Target, the PID domain of human amyloid-beta A4 precursor protein-binding family A member 1: DGIIFAANYLGSTQLLSDKTPSKNVRMMQAQEAVSRIKMAQKLAKSRKKAPEGESQPMTEVDLFISTQRIKVLNADTQETMMDHPLRTISYIADIGNIVVLMARRRMPRSNSQENVEASHPSQDGKRQYKMICHVFESEDAQLIAQSIGQAFSVAYQEFLRANGINPEDLSQKEYSDLLNTQDMYND

Starting binder, a nanobody (VHH): QLQLVESGGGLVQAGGSMRLSCAASRNVAVYMMGWHRQAPGKQRELVAKIINEFISYADSVKGRFTISRDNTKNTVYLQMNSLKVEDTAVYYCAARSPHRRYRYWGQGTQVTVSS

The site spanned target strand residues Ile3 to Asn8 and Glu60, an acidic loop carrying Glu139 and Asp140, and a helix face running from Gln142 to Gln150. Numbering is sequential along each chain rather than by an antibody scheme, and residues below belong to the binder unless marked as the target's. All structures and outcomes were computed from models of the interface, not measured.

Design 1 changed Ile51 to Leu, Ile55 to Thr, Ser56 to Asp and His99 to Ser in the starting binder. Predicted binding was far weaker. Ile51 had rested on target Ile3 and Phe5, and His99 on target Ile4, while Ser56 and the Ile55 backbone had hydrogen-bonded to the target helix. The variant could not be placed reliably, so the loss had no traceable cause.

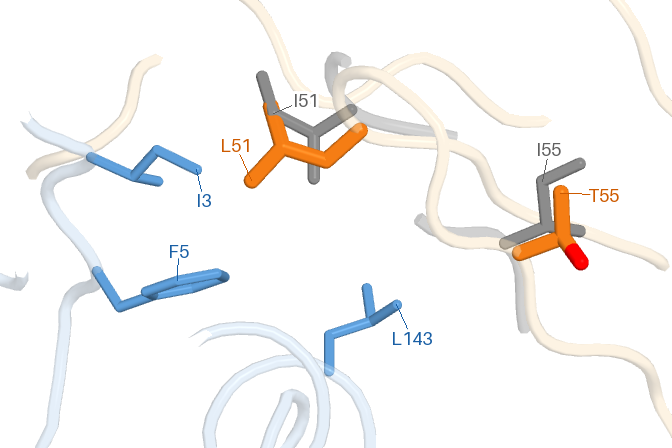
Ile51 to Leu and Ile55 to Thr near target Ile3, Phe5 and Leu143, with old side chains gray, new ones orange and target residues blue. Each close-up shows one of several predicted models, with close polar atoms joined by dashes; a bond that most other predictions lack is treated as absent in the text.

Design 2 made one replacement, Arg103 to Tyr, which was predicted to be neutral. The salt bridge to target Glu139 became a hydrogen bond and packing against the same residue. Elsewhere, Pro98 gained contact with target Ile4, but backbone hydrogen bonds to target Ala6 and Gln146 were lost, as was Lys49's packing against target Leu143. The start remained the running best.

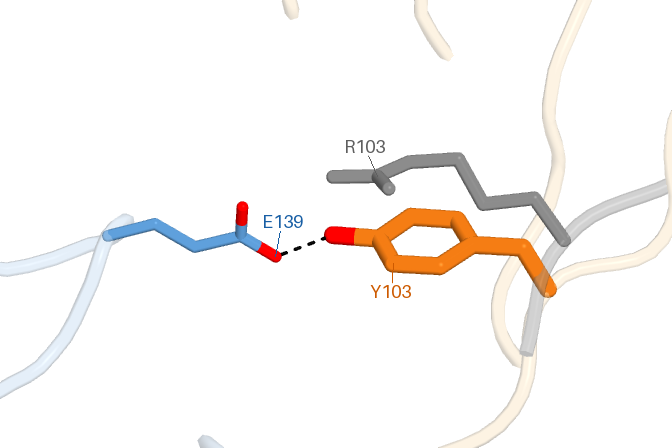
Arg103 to Tyr beside target Glu139.

Design 3 combined Asn52 to Trp, Glu53 to His, Pro98 to Ile and His99 to Lys, and was predicted to diminish binding greatly. Glu53 had hydrogen-bonded to target Gln150, and the Pro98 backbone had paired with that of target Ala6. Losing proline's rigidity may have loosened CDR3, but no dependable pose emerged, and the set was dropped.

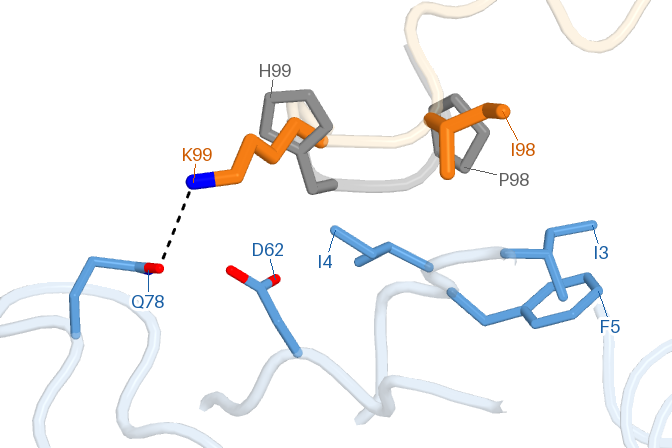
Pro98 to Ile and His99 to Lys with target Ile3, Ile4, Phe5, Asp62 and Gln78.

In design 4, Ile51 to Leu and His99 to Ser gave weaker predicted binding than the start. Both original side chains had lain against the hydrophobic stretch from target Ile3 to Phe5. The new placement was uncertain, so the contacts did not explain the decline.

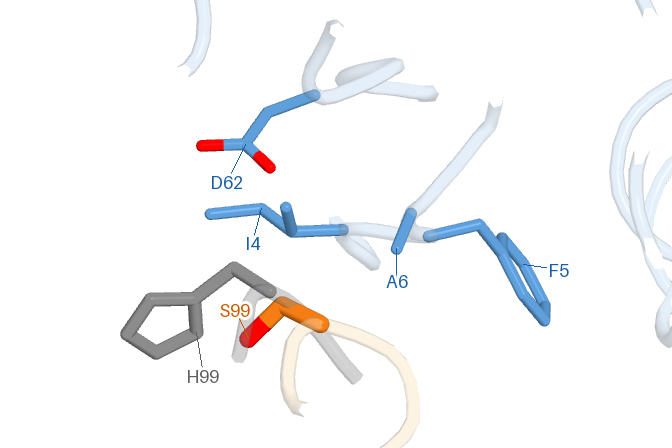
His99 to Ser with target Ile4, Phe5, Ala6 and Asp62.

Design 5 carried Phe54 to Ser, Ser56 to Trp and Arg103 to Asn, a set predicted to be strongly deleterious. It removed a ring that had covered target Gln146, Ser147 and Gln150, added bulk beside target Leu143, and took away a charge facing target Glu139. Any of these could have mattered, and the model was too uncertain to separate them.

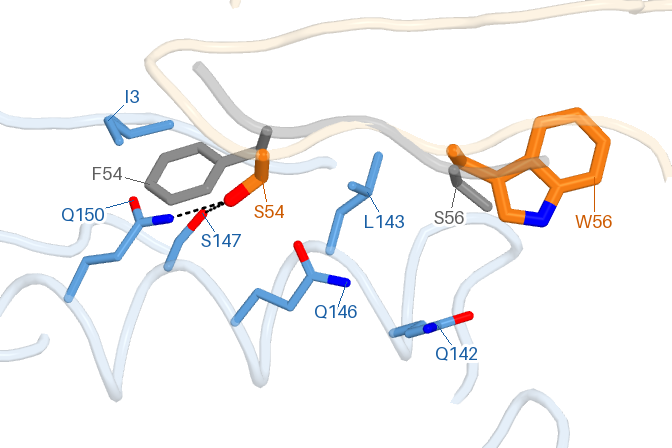
Phe54 to Ser and Ser56 to Trp with target Ile3, Gln142, Leu143, Gln146, Ser147 and Gln150.

Design 6, Met32 to Ile with His99 to Ser, left predicted binding about the same. Ile32 still met target Phe5 and Leu143 but no longer Asp140, and Ser99 only grazed the target. Arg101 lost its bonds to target Ala7 and Glu60, perhaps offset by new packing of Ser56 against target Gln142 and Arg100 against target Ala6. The running best was unchanged.

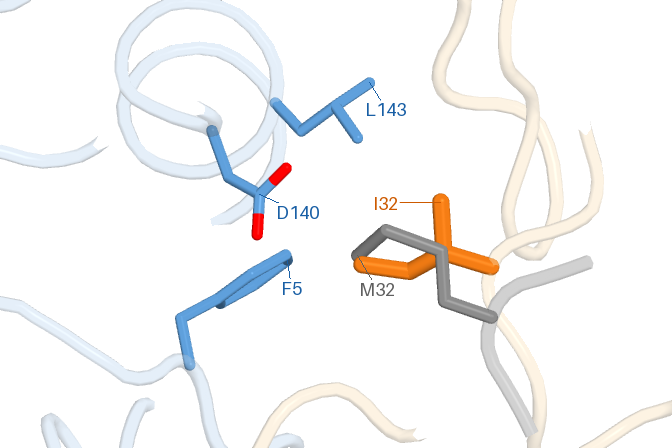
Met32 to Ile with target Phe5, Asp140 and Leu143.

Design 7 changed Met32 to Trp, Arg96 to Lys, His99 to Arg and Arg103 to His. Predicted binding was much weaker, and no trustworthy pose was found. Arg96 had formed salt bridges with target Glu139 and Asp140, and Arg103 with target Glu139. Disturbing this charge pairing, or crowding it with tryptophan, were plausible causes.

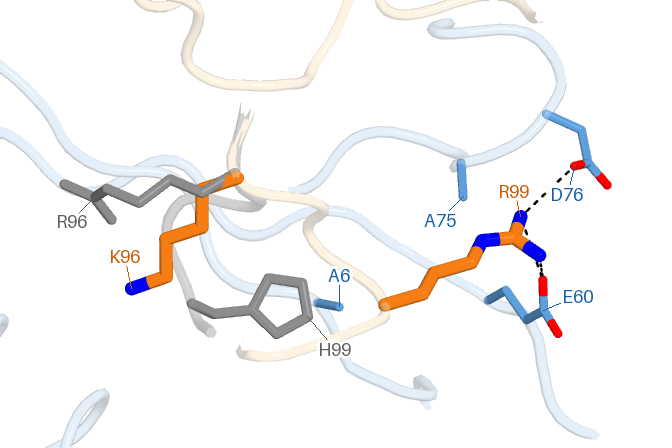
His99 to Arg and Arg96 to Lys near target Ala6, Glu60, Ala75 and Asp76, with the old binder overlaid on the new pose.

Design 8 tested Lys49 to His alone, and it was predicted to diminish binding sharply. Lysine had formed a salt bridge with target Asp140, hydrogen-bonded to the backbone of target Glu139 and lain against target Leu143. Histidine is shorter and mostly uncharged, so it probably could not fill these roles, although its own placement was unreliable.

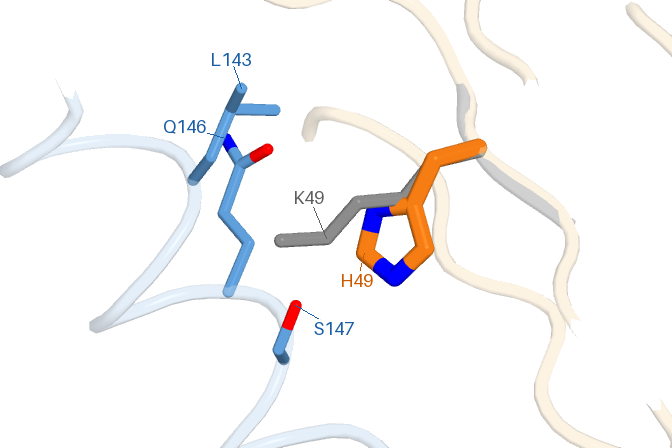
Lys49 to His near target Leu143, Gln146 and Ser147, with the old binder overlaid on the new pose.

Design 9 paired Ile51 to Met with Phe54 to Tyr, and predicted binding was far weaker than for the start. The original residues had contacted the target strand and helix, respectively. A more flexible chain or an added hydroxyl might have upset that fit, but the doubtful pose could not show which.

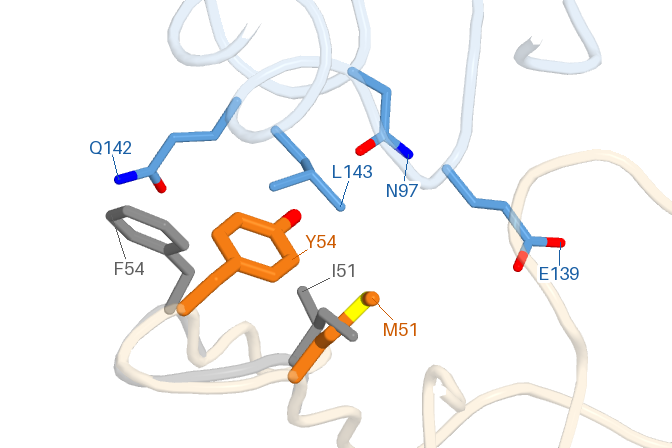
Phe54 to Tyr and Ile51 to Met near target Asn97, Glu139, Gln142 and Leu143, with the old binder overlaid on the new pose.

Design 10 paired Glu53 to Thr with Ser56 to Glu, and was predicted to boost binding greatly. Thr53 gave up the hydrogen bond to target Gln150 and only brushed it. Glu56 traded serine's hydrogen bond to target Gln142 for packing, while still touching target Leu143. Contact with target Phe5 passed from Ile51 to Pro98. The longer side chain at 56 may have covered the helix better, but neither replacement was tested alone. This became the running best.

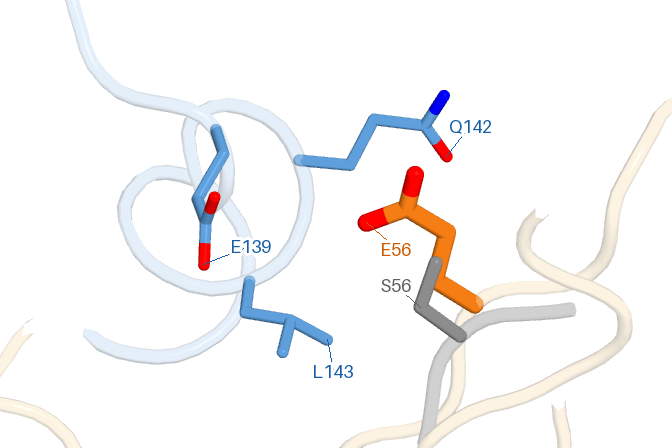
Ser56 to Glu with target Glu139, Gln142 and Leu143.

Design 11 added Met32 to Val, Phe54 to Gln, Arg100 to Met and Arg103 to His. The combination was predicted to be highly deleterious and was set aside. A shorter side chain near target Phe5 and Leu143, a polar one on the helix face, and a lost charge beside target Glu139 were all possible causes, with no credible pose to distinguish them.

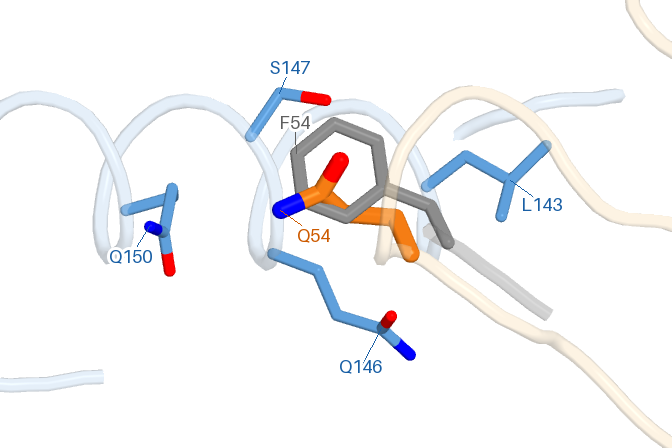
Phe54 to Gln with target Leu143, Gln146, Ser147 and Gln150.

In design 12, Lys49 to Asn and Pro98 to Ile made predicted binding far weaker than for the running best, and the binding mode was unresolved. Like histidine, asparagine lacks the reach and charge that lysine had offered target Asp140. Pro98 had also contacted target Phe5 and Ala6, so either replacement could have been responsible.

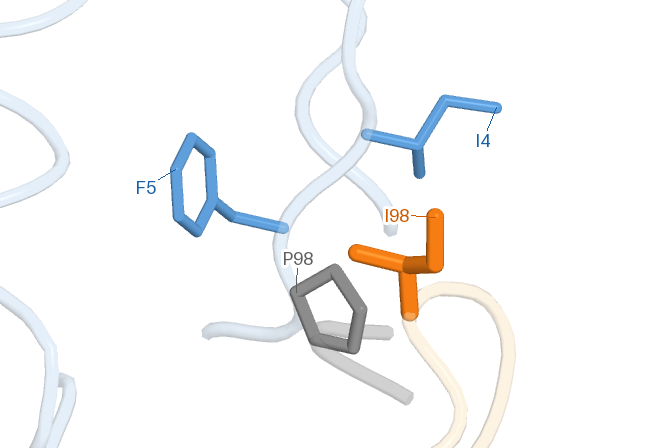
Pro98 to Ile beside target Ile4 and Phe5.

Design 13 combined Met32 to Ile, Phe54 to Leu, Ile55 to Thr and His99 to Ser. Predicted binding was stronger. Ile32 retained only target Leu143, and Leu54 stayed against target Gln146 and Ser147 but left Gln150, which now hydrogen-bonded to binder Thr53. Thr55 preserved the backbone bond to target Gln146, an interaction that needs no particular side chain, and Ser99 lay against target Ile4. The smaller leucine may have made room for Thr53, though credit belonged to the whole set, which was carried forward.

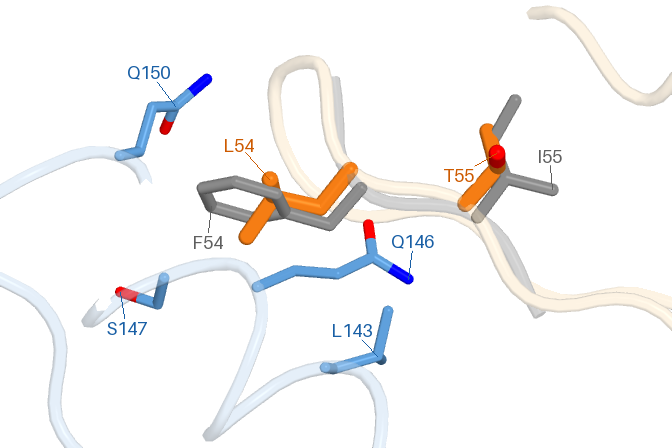
Phe54 to Leu and Ile55 to Thr with target Leu143, Gln146, Ser147 and Gln150.

Design 14 changed Ile51 to Leu, Ser97 to Leu and Arg100 to Ser, and was predicted to be slightly beneficial. Leu51 reached target Phe5 as well as Ile3, and the Ser99 backbone gained a hydrogen bond to that of target Ile4. Position 97 still made no lasting contact, and position 100 still only skimmed target Ala6. Leu51 with Ser99 had fared worse in design 4, suggesting that their effect depended on the surrounding residues. This became the running best.

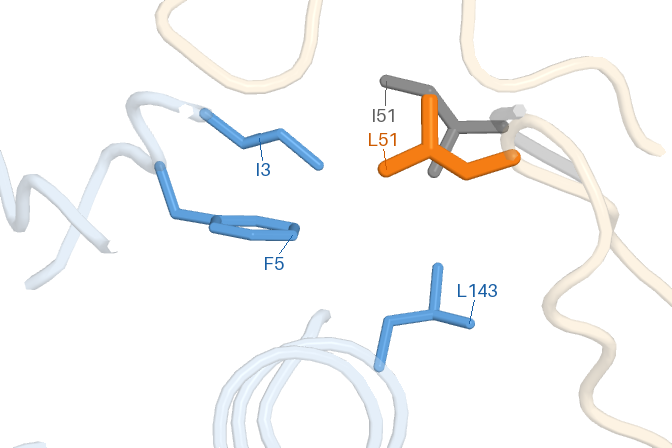
Ile51 to Leu with target Ile3, Phe5 and Leu143.

Design 15 made the single replacement Val30 to Asn, and predicted binding was slightly stronger. Neither residue at this CDR1 position touched the target consistently, so the contacts did not explain the gain. Asn30 was kept.

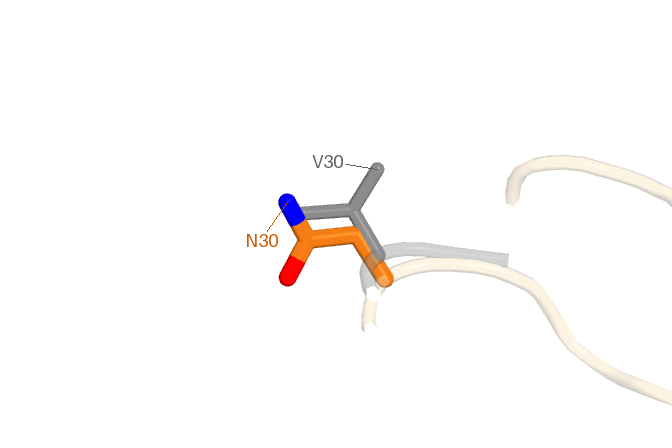
Val30 to Asn, with no target residue close enough to draw.

Design 16, Ser99 to Val, was predicted to be neutral and was not kept. Valine made the same backbone hydrogen bond and packing with target Ile4 as serine, which suggested that the hydroxyl contributed little.

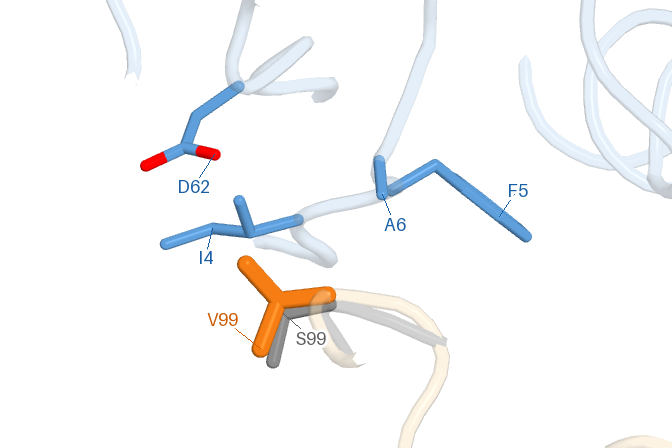
Ser99 to Val with target Ile4, Phe5, Ala6 and Asp62.

In design 17, Asn52 to Leu and Arg103 to Tyr left predicted binding essentially unchanged. Leu52 came only into glancing contact with target Ile3. Tyr103 again replaced the salt bridge to target Glu139 with a hydrogen bond and packing, apparently an even exchange. Neither was carried forward.

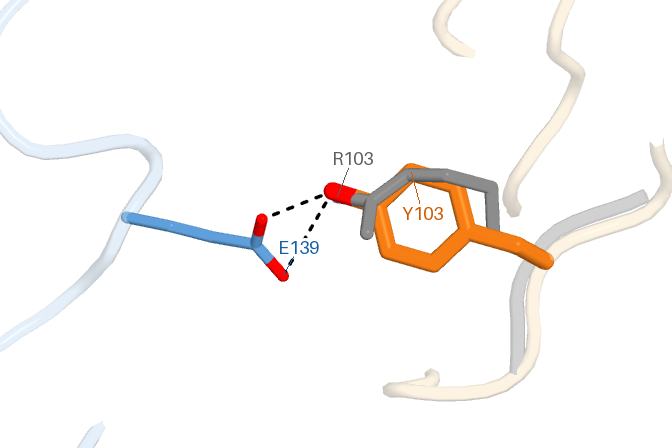
Arg103 to Tyr next to target Glu139.

Design 18 combined Asn52 to Leu, Thr53 to Asp, Tyr102 to Ser and Arg103 to Tyr, and was predicted to be neutral against the running best. Asp53 hydrogen-bonded to target Gln150, which Thr53 had by then only lightly touched. Position 102 made no persistent contact before or after, and Leu52 and Tyr103 behaved as in design 17.

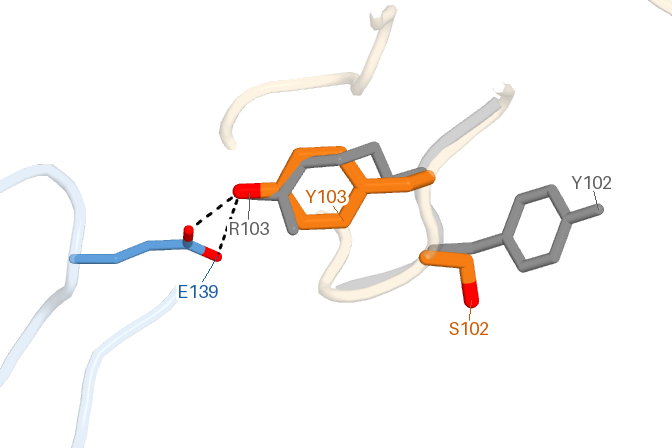
Arg103 to Tyr and Tyr102 to Ser with target Glu139.

The overall best was design 15, with a confidently modelled interface and far stronger predicted binding than the start: QLQLVESGGGLVQAGGSMRLSCAASRNVANYIMGWHRQAPGKQRELVAKILNTLTEYADSVKGRFTISRDNTKNTVYLQMNSLKVEDTAVYYCAARLPSSRYRYWGQGTQVTVSS

It differed from the start by Asn30 and Ile32 in CDR1, Leu51, Thr53, Leu54, Thr55 and Glu56 in CDR2, and Leu97, Ser99 and Ser100 in CDR3.

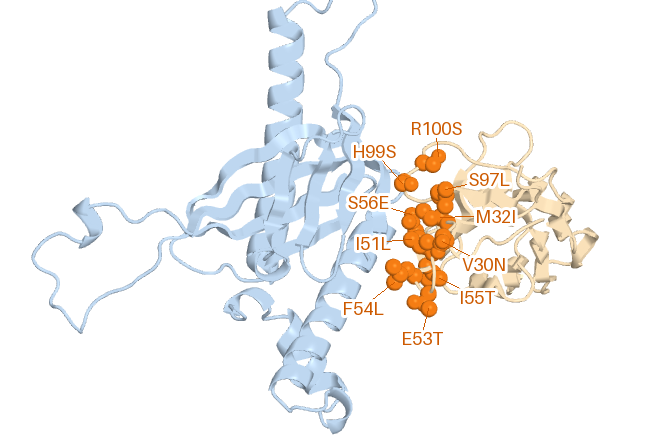
The whole final complex, with the target pale blue, the binder pale orange and side chains that differ from the start as orange spheres.

At the target's acidic loop, the predictions favored long, positively charged side chains, with Lys49 and Arg96 engaging target Glu139 and Asp140. Position 103 accepted either arginine or tyrosine. Across the target helix and neighbouring strand they favored medium-sized aliphatic residues: Ile32 on target Leu143, Leu51 on target Ile3 and Phe5, and Leu54 on target Gln146 and Ser147. Glu56 along target Gln142, together with Thr53, gave the largest predicted gain. Backbone hydrogen bonds carried much of the rest, from position 55 to the helix and from Pro98 and a small residue at 99 to the strand, while Arg101 reached target Ala7, Asn8 and Glu60.

The clearest thing to avoid was a shorter, uncharged residue at 49. The predictions also disfavored designs with isoleucine at 98, tryptophan at 32 or 56, or serine, glutamine or tyrosine at 54, although each of those was tried only alongside other replacements.